Engineer: The target is a transposase of the IS116/IS110/IS902 family from Paenibacillus, possibly just one domain of it.

Target sequence: MANRETVTKRLNSAVNQIHRWVDIVFPELRQVFKILTCTSSIATLRLFPLPSDISQLNTEQVLAGWKQYVKRHAGVKRAELLITLAKSSVGTTQALHAYKLHLGQLLEEYDLASVSLNRLSMS

Starting nanobody: QVQLVESGGGLVQPRGSLRLSCAASGFTSSILWISWYRQAPGKEREMVSTIVRSTGNSNYSDSVKGRFTISRDNAKNTVYLHMNSLKPEDTAVYYCNARLPYRSPWGQGTQVTVSS

Folding the sequences together gives this model.
Amino acid sequence: MANRETVTKRLNSAVNQIHRWVDIVFPELRQVFKILTCTSSIATLRLFPLPSDISQLNTEQVLAGWKQYVKRHAGVKRAELLITLAKSSVGTTQALHAYKLHLGQLLEEYDLASVSLNRLSMS
Amino acid sequence: QVQLVESGGGLVQPRGSLRLSCAASGFTSSILWISWYRQAPGKEREMVSTIVRSTGNSNYSDSVKGRFTISRDNAKNTVYLHMNSLKPEDTAVYYCNARLPYRSPWGQGTQVTVSS
Repeated sequence: MANRETVTKRLNSAVNQIHRWVDIVFPELRQVFKILTCTSSIATLRLFPLPSDISQLNTEQVLAGWKQYVKRHAGVKRAELLITLAKSSVGTTQALHAYKLHLGQLLEEYDLASVSLNRLSMS
Repeated sequence: QVQLVESGGGLVQPRGSLRLSCAASGFTSSILWISWYRQAPGKEREMVSTIVRSTGNSNYSDSVKGRFTISRDNAKNTVYLHMNSLKPEDTAVYYCNARLPYRSPWGQGTQVTVSS
């Protein structure tokens, strides 16, 4: 069983890699969410991580997606901003399949480390 | 898993009407929205209309606004596309697509042919 220090290092590594992923693929996400690991931001990354995934959505679709994962999700104004910024994103358009697979792996690592940390803090 | 089955396609005269159905089965509570797409011969598949399952909020492509209406019957897990004022350029295979958190399954498609 990993100790707290080891699990914290894994969480920080996953978070750092998520930040780098965002800076390459969808840098404008930082304008929508100041804390990229907040629950609405993570929900966005799970459901529609690419600017091209978002640009065709309306606000009700974004809200429906967030509601699936988050009780107190971001509202209509944040959804409008997300869509607007996705339509004009300067993120890379190359190798998107590979970037999407990698993000999936990072989110799994993030989830496992978060659960492990919660388990250790409850003892 | 979620399976989608389209029906209601056929041959229709210009200015005619059709109603397409997309029946969803399986784990349908995870569906966030259902979309209709169409693909004419030699063309790319294009979005036609979308409906959010929980709210009924709807969206349409410019080419069909005012002529097509999307609706849902949650008791039957079915989404309908009411197509009015049909034109020859509406001729295509129509597909439904469901958005789930990690998947976007497609139906088999239904042919709509609007005669000249």

How does it sit?

Analyst: Numbering sequentially along each chain, the binder's CDR1 lays Leu32 against target Gln68, and Trp33 against target Phe48, Leu57 and Gln61. In CDR2, Val52 meets target Glu60 and Gln61, while Asn57 hydrogen-bonds to target Asn58. In CDR3, Arg99 bonds to the backbone of target Leu47, and Pro101 rests on target Gln68 and Tyr69. All structures and changes in binding here are computed, with no measurement to confirm them.

Engineer: The first trial is L32V, at the leucine touching target Gln68. What happens?

Analyst: It ranks much higher and becomes the baseline. Val32 nestles against target Leu47 and Ala64, and binder Ser30 gains a backbone hydrogen bond to target Gln68. The shorter side chain probably lets CDR1 settle closer.

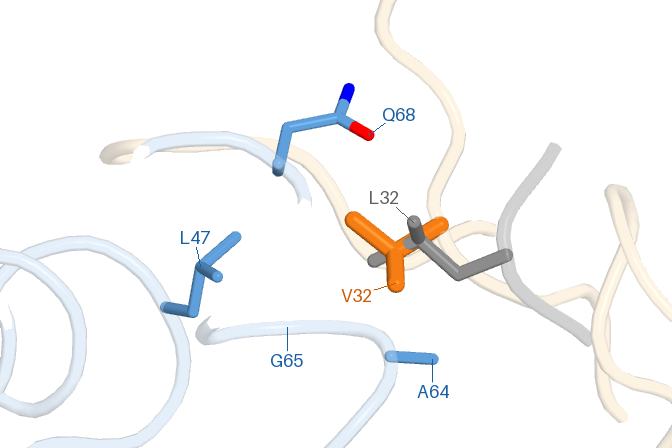
L32V beside target Leu47, Ala64, Gly65 and Gln68, with the old side chain gray, the new one orange and target residues blue. Each close-up shows one of several predicted models, with close polar atoms joined by dashes; the text follows the consensus of the predictions, so the two can differ.

Engineer: What about N59L? That CDR2 asparagine only grazes target Asn58 and Gln61.

Analyst: The replacement is expected to hurt greatly. Leu59 meets target Glu60, but the binder shifts and loses the Ser30 bond. A greasy side chain may suit this polar patch poorly.

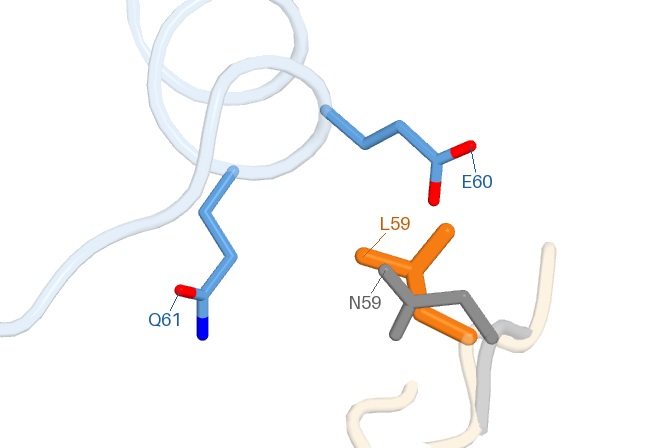
N59L near target Glu60 and Gln61, with the old binder laid onto the new pose.

Engineer: Take V32I, T50S and N57L together. Val32 touches target Leu47 and Ala64, Thr50 brushes target Gln61, and Asn57 leans on target Glu60.

Analyst: They rank far lower, with no reliable placement of the binder. The blame cannot be divided among them.

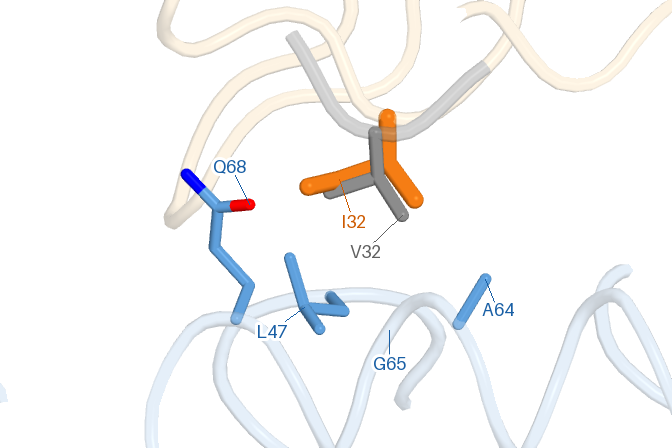
V32I with target Leu47, Ala64, Gly65 and Gln68.

Engineer: And V32Y alone, at that same contact with target Leu47 and Ala64?

Analyst: It is expected to hurt badly, and no convincing complex emerges. A ring is probably too bulky where even leucine trails valine.

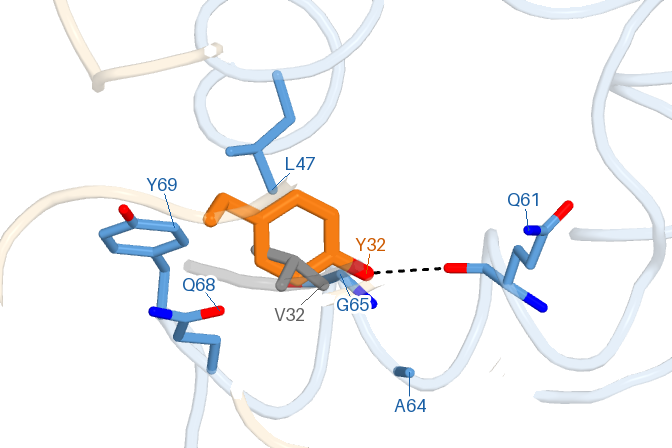
V32Y amid target Leu47, Gln61, Ala64, Gly65, Gln68 and Tyr69.

Engineer: P101D changes the proline now lying against target Leu47 and Tyr69. How does it fare?

Analyst: It ranks lower. Asp101 hardly reaches target Arg46 and Tyr69, and neighboring binder Tyr102 loses side-chain contact with that arginine. Proline likely supplies both nonpolar contact and loop shape.

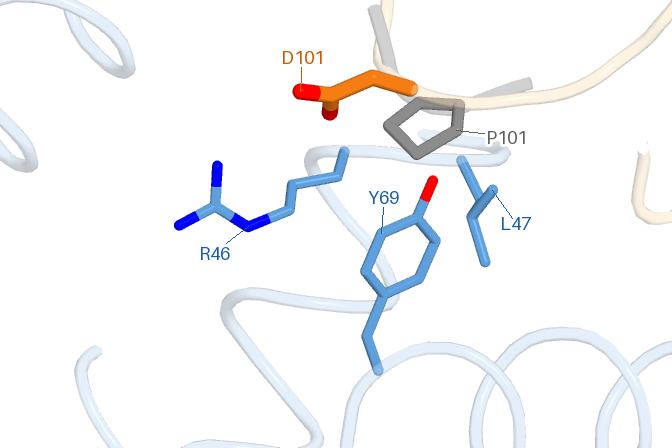
P101D near target Arg46, Leu47 and Tyr69.

Engineer: How about T50L, where threonine just brushes target Gln61?

Analyst: This ranks far lower and leaves the binding pose uncertain. Leucine's side chain cannot hydrogen-bond, which may matter beside a glutamine.

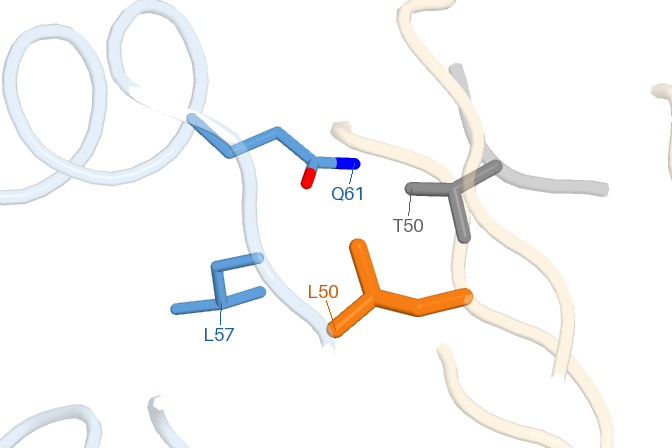
T50L beside target Leu57 and Gln61.

Engineer: Consider Y102D. The tyrosine pairs backbones with target Arg46, hydrogen-bonds to target Arg46 and Asp111, and lies against target Arg46 and Leu107.

Analyst: On this baseline it is expected to hurt severely. No dependable pose appears, perhaps because the ring's contacts help hold this design in place.

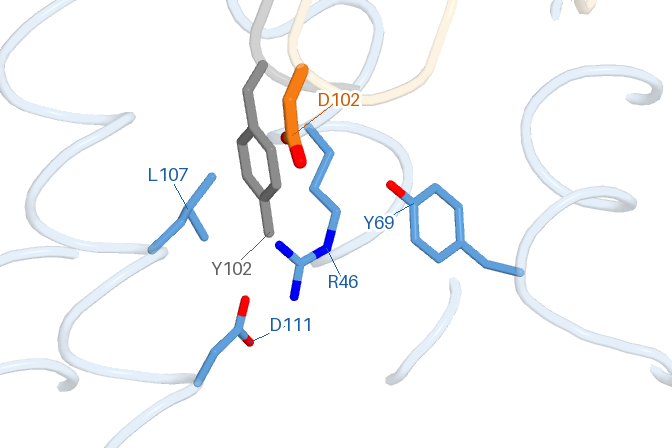
Y102D with target Arg46, Tyr69, Leu107 and Asp111.

Engineer: L100W replaces a leucine that scarcely touches target Arg46 and Leu47. What follows?

Analyst: The design ranks much lower. Trp100 adds little contact, while binder Tyr102 loses its backbone bond to target Arg46 and its hold on target Leu107. The bulk probably disturbs CDR3.

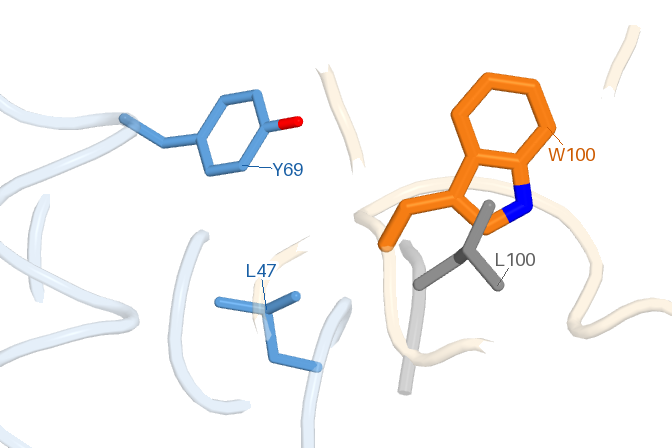
L100W near target Leu47 and Tyr69.

Engineer: Now N57G, R99Q and Y102V. Asn57 touches target Glu60, Arg99 bonds to target Leu47 near the like charge of target Lys100, and Tyr102 spans target Arg46, Leu107 and Asp111.

Analyst: Together they are expected to hurt greatly. Gln99 keeps its bond and Val102 stays on target Arg46, but Gly57 nearly leaves target Glu60, and target Leu107 and Asp111 lose their partner. Those losses may outweigh removing the charge repulsion.

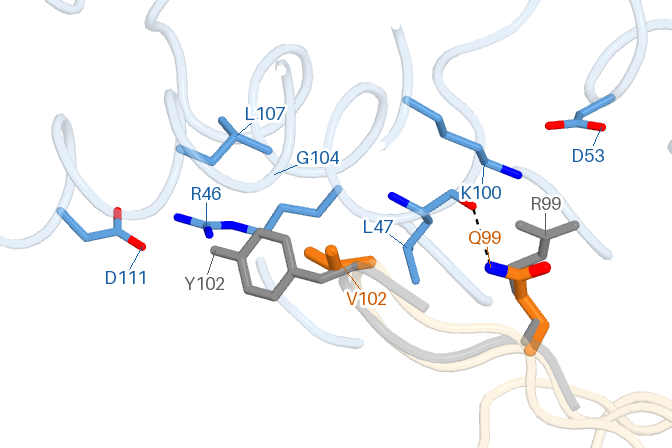
Y102V and R99Q with target Arg46, Leu47, Asp53, Lys100, Gly104, Leu107 and Asp111.

Engineer: What of S30H, T50N and R99F? Ser30's backbone bonds to target Gln68, Thr50 skims target Gln61, and Arg99 bonds to target Leu47.

Analyst: That combination ranks far lower, without a trustworthy pose. Phenylalanine cannot make arginine's hydrogen bond, but any of the replacements could be responsible.

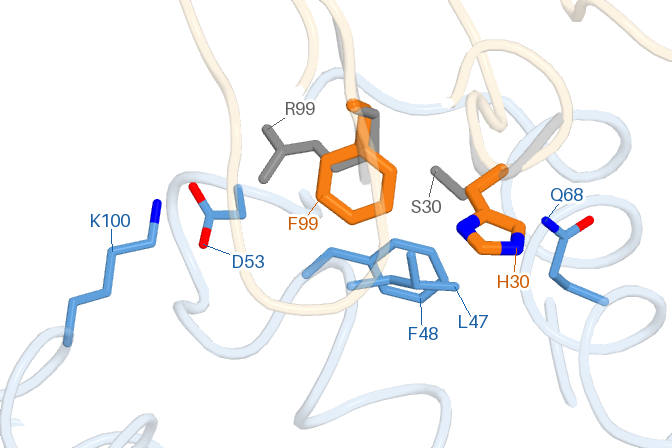
R99F and S30H laid onto the earlier pose, with target Leu47, Phe48, Asp53, Gln68 and Lys100.

Engineer: And V52N, where valine presses against target Gln61?

Analyst: It is expected to hurt a great deal, and the binder finds no settled position. This spot seems to prefer a compact nonpolar side chain.

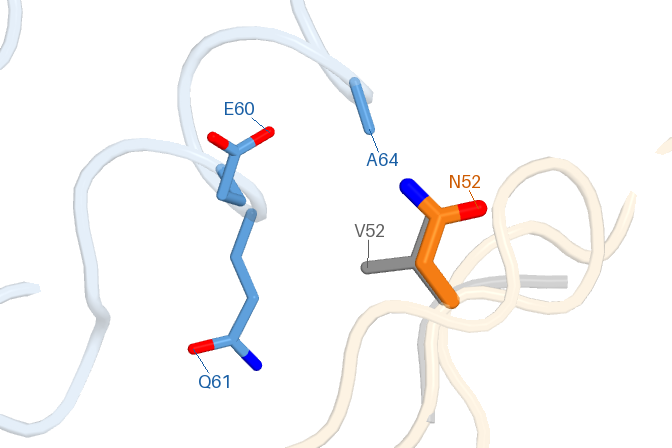
V52N laid onto the earlier pose, beside target Glu60, Gln61 and Ala64.

Engineer: P101K returns to the proline on target Leu47 and Tyr69. What does it do?

Analyst: It ranks much lower. Lys101 touches target Tyr69 and Arg46, and the binder's Ser30 bond disappears. Repulsion from the arginine probably compounds the loss of proline.

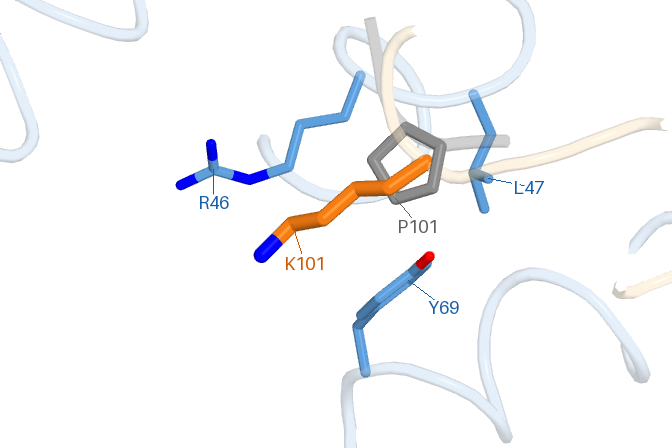
P101K near target Arg46, Leu47 and Tyr69.

Engineer: What about Y102N, at the tyrosine reaching target Arg46, Leu107 and Asp111?

Analyst: It is expected to hurt. Asn102 retains only the backbone bond to target Arg46, apparently offering nothing in place of the ring.

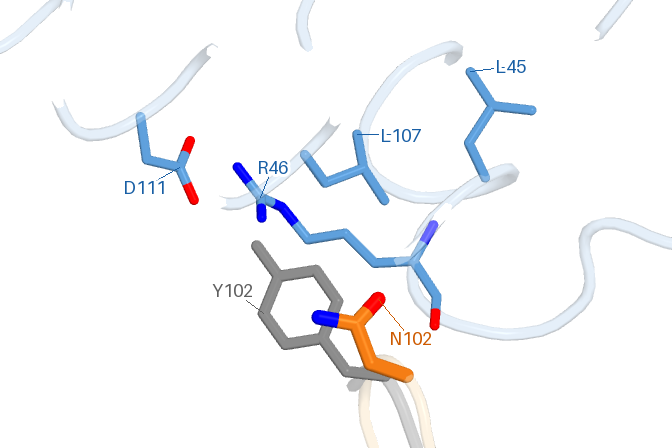
Y102N with target Leu45, Arg46, Leu107 and Asp111.

Engineer: And T50Y, at the threonine skimming target Gln61?

Analyst: It ranks higher and becomes the baseline. Tyr50 lies against target Gln61 and hydrogen-bonds to target Asn58 and Glu60, while the backbones of binder Ser30 and Ile31 bond to target Tyr69 and Gln68, respectively. Reach and a polar tip plausibly distinguish tyrosine from leucine here.

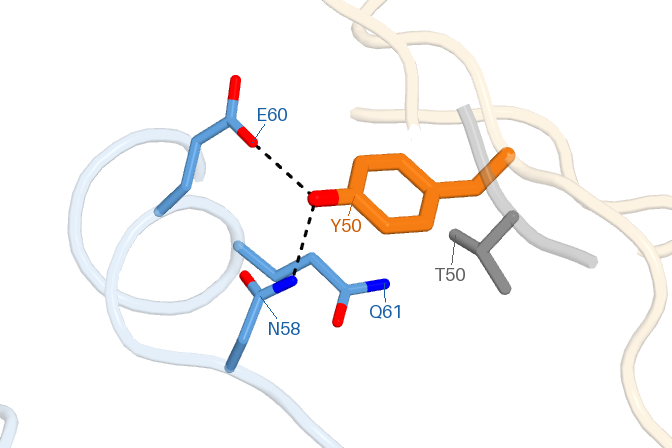
T50Y beside target Asn58, Glu60 and Gln61.

Engineer: How does Y102K do, with the tyrosine still on target Arg46, Leu107 and Asp111?

Analyst: It ranks far lower, yielding no credible pose. Lysine gives up the ring and would likely be repelled by target Arg46.

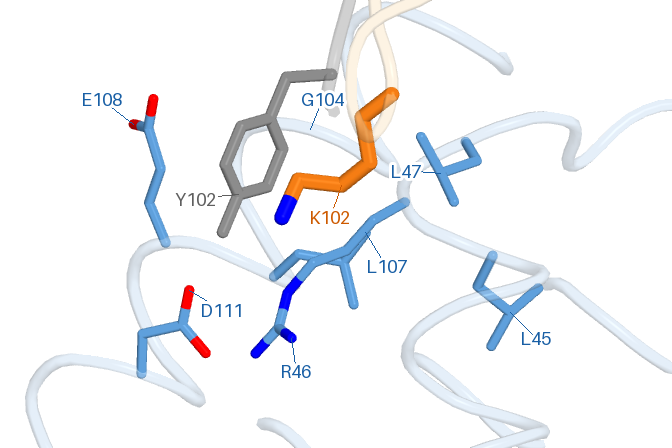
Y102K laid onto the earlier pose, with target Leu45, Arg46, Leu47, Gly104, Leu107, Glu108 and Asp111.

Engineer: Take W33L, Y50T and Y102D. Trp33 covers target Phe48, Leu57 and Gln61, Tyr50 bonds to target Asn58 and Glu60, and Tyr102 has those same partners around target Arg46.

Analyst: The set is expected to help, and becomes the baseline. Leu33 keeps tryptophan's partners, Thr50 makes a backbone hydrogen bond with target Gln61, and Asp102 forms a salt bridge to target Arg46 while keeping the backbone pairing. Only Leu33 separates this design from the earlier Y102D variant, so it makes the difference in that setting, perhaps by allowing a closer fit.

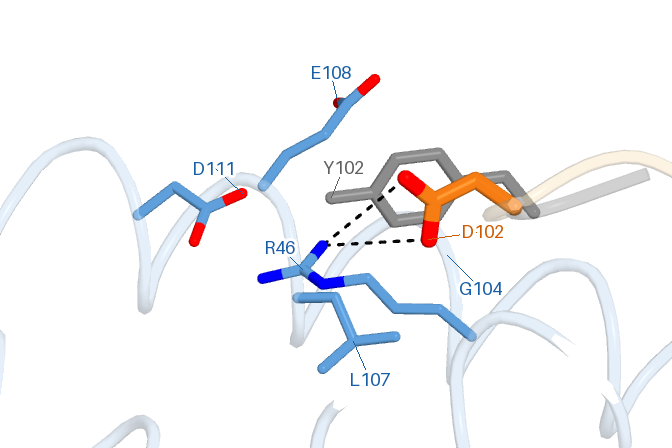
Y102D with target Arg46, Gly104, Leu107, Glu108 and Asp111.

Engineer: What about S30P, R53G and L100K? Ser30's backbone bonds to target Tyr69, Arg53 grazes target Gln68, and Leu100 brushes target Arg46 and Leu47.

Analyst: They are expected to hurt badly, and the pose becomes unreliable. Proline and glycine could reshape the loops, but no single cause is isolated.

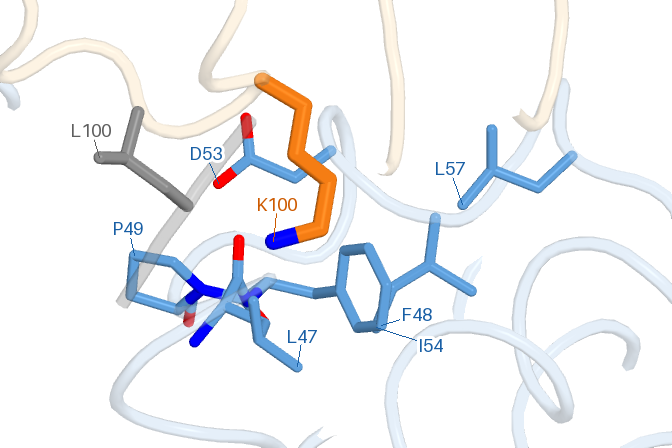
L100K laid onto the earlier pose, near target Leu47, Phe48, Pro49, Asp53, Ile54 and Leu57.

Engineer: Which design is best overall?

Analyst: The one carrying L32V, W33L and Y102D, with Thr50 restored. It ranks far higher than the start, and its interface is predicted with confidence.

Final nanobody: QVQLVESGGGLVQPRGSLRLSCAASGFTSSIVLISWYRQAPGKEREMVSTIVRSTGNSNYSDSVKGRFTISRDNAKNTVYLHMNSLKPEDTAVYYCNARLPDRSPWGQGTQVTVSS

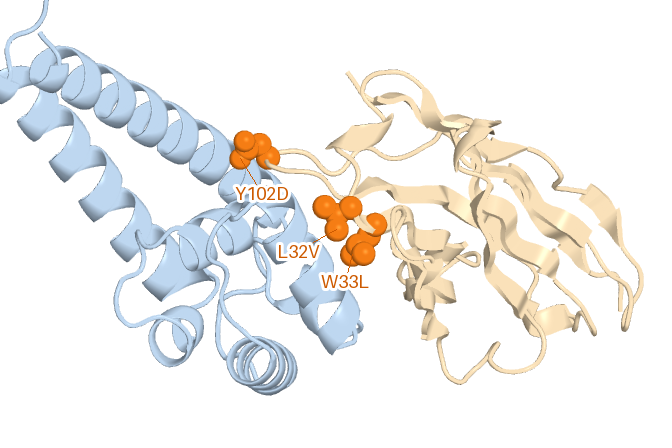
The final complex, with the target pale blue, the binder pale orange and side chains that differ from the start as orange spheres.

Engineer: What does this target want from a binder?

Analyst: The predictions favor modest nonpolar side chains in CDR1: Val32 against target Ala64, Gly65 and Tyr69, and Leu33 against target Phe48, Leu57 and Gln61. In CDR2, they favor Val52 beside hydrogen-bonding residues at 50, 57 and 59, facing the target's polar stretch from Gln56 to Gln61.

In CDR3, the best design has Arg99 bonded to target Leu47 and salt-bridged to target Asp53, Pro101 on target Leu47 and Tyr69, and residue 102 pairing backbones with target Arg46. Tyrosine suits 102 alongside Trp33, while aspartate is favored only with Leu33.

The predictions argue against large rings at binder positions 32 and 100, leucine at 50 or 59, asparagine at 52 or 102, either charge at 101, and lysine at 102 beside target Arg46.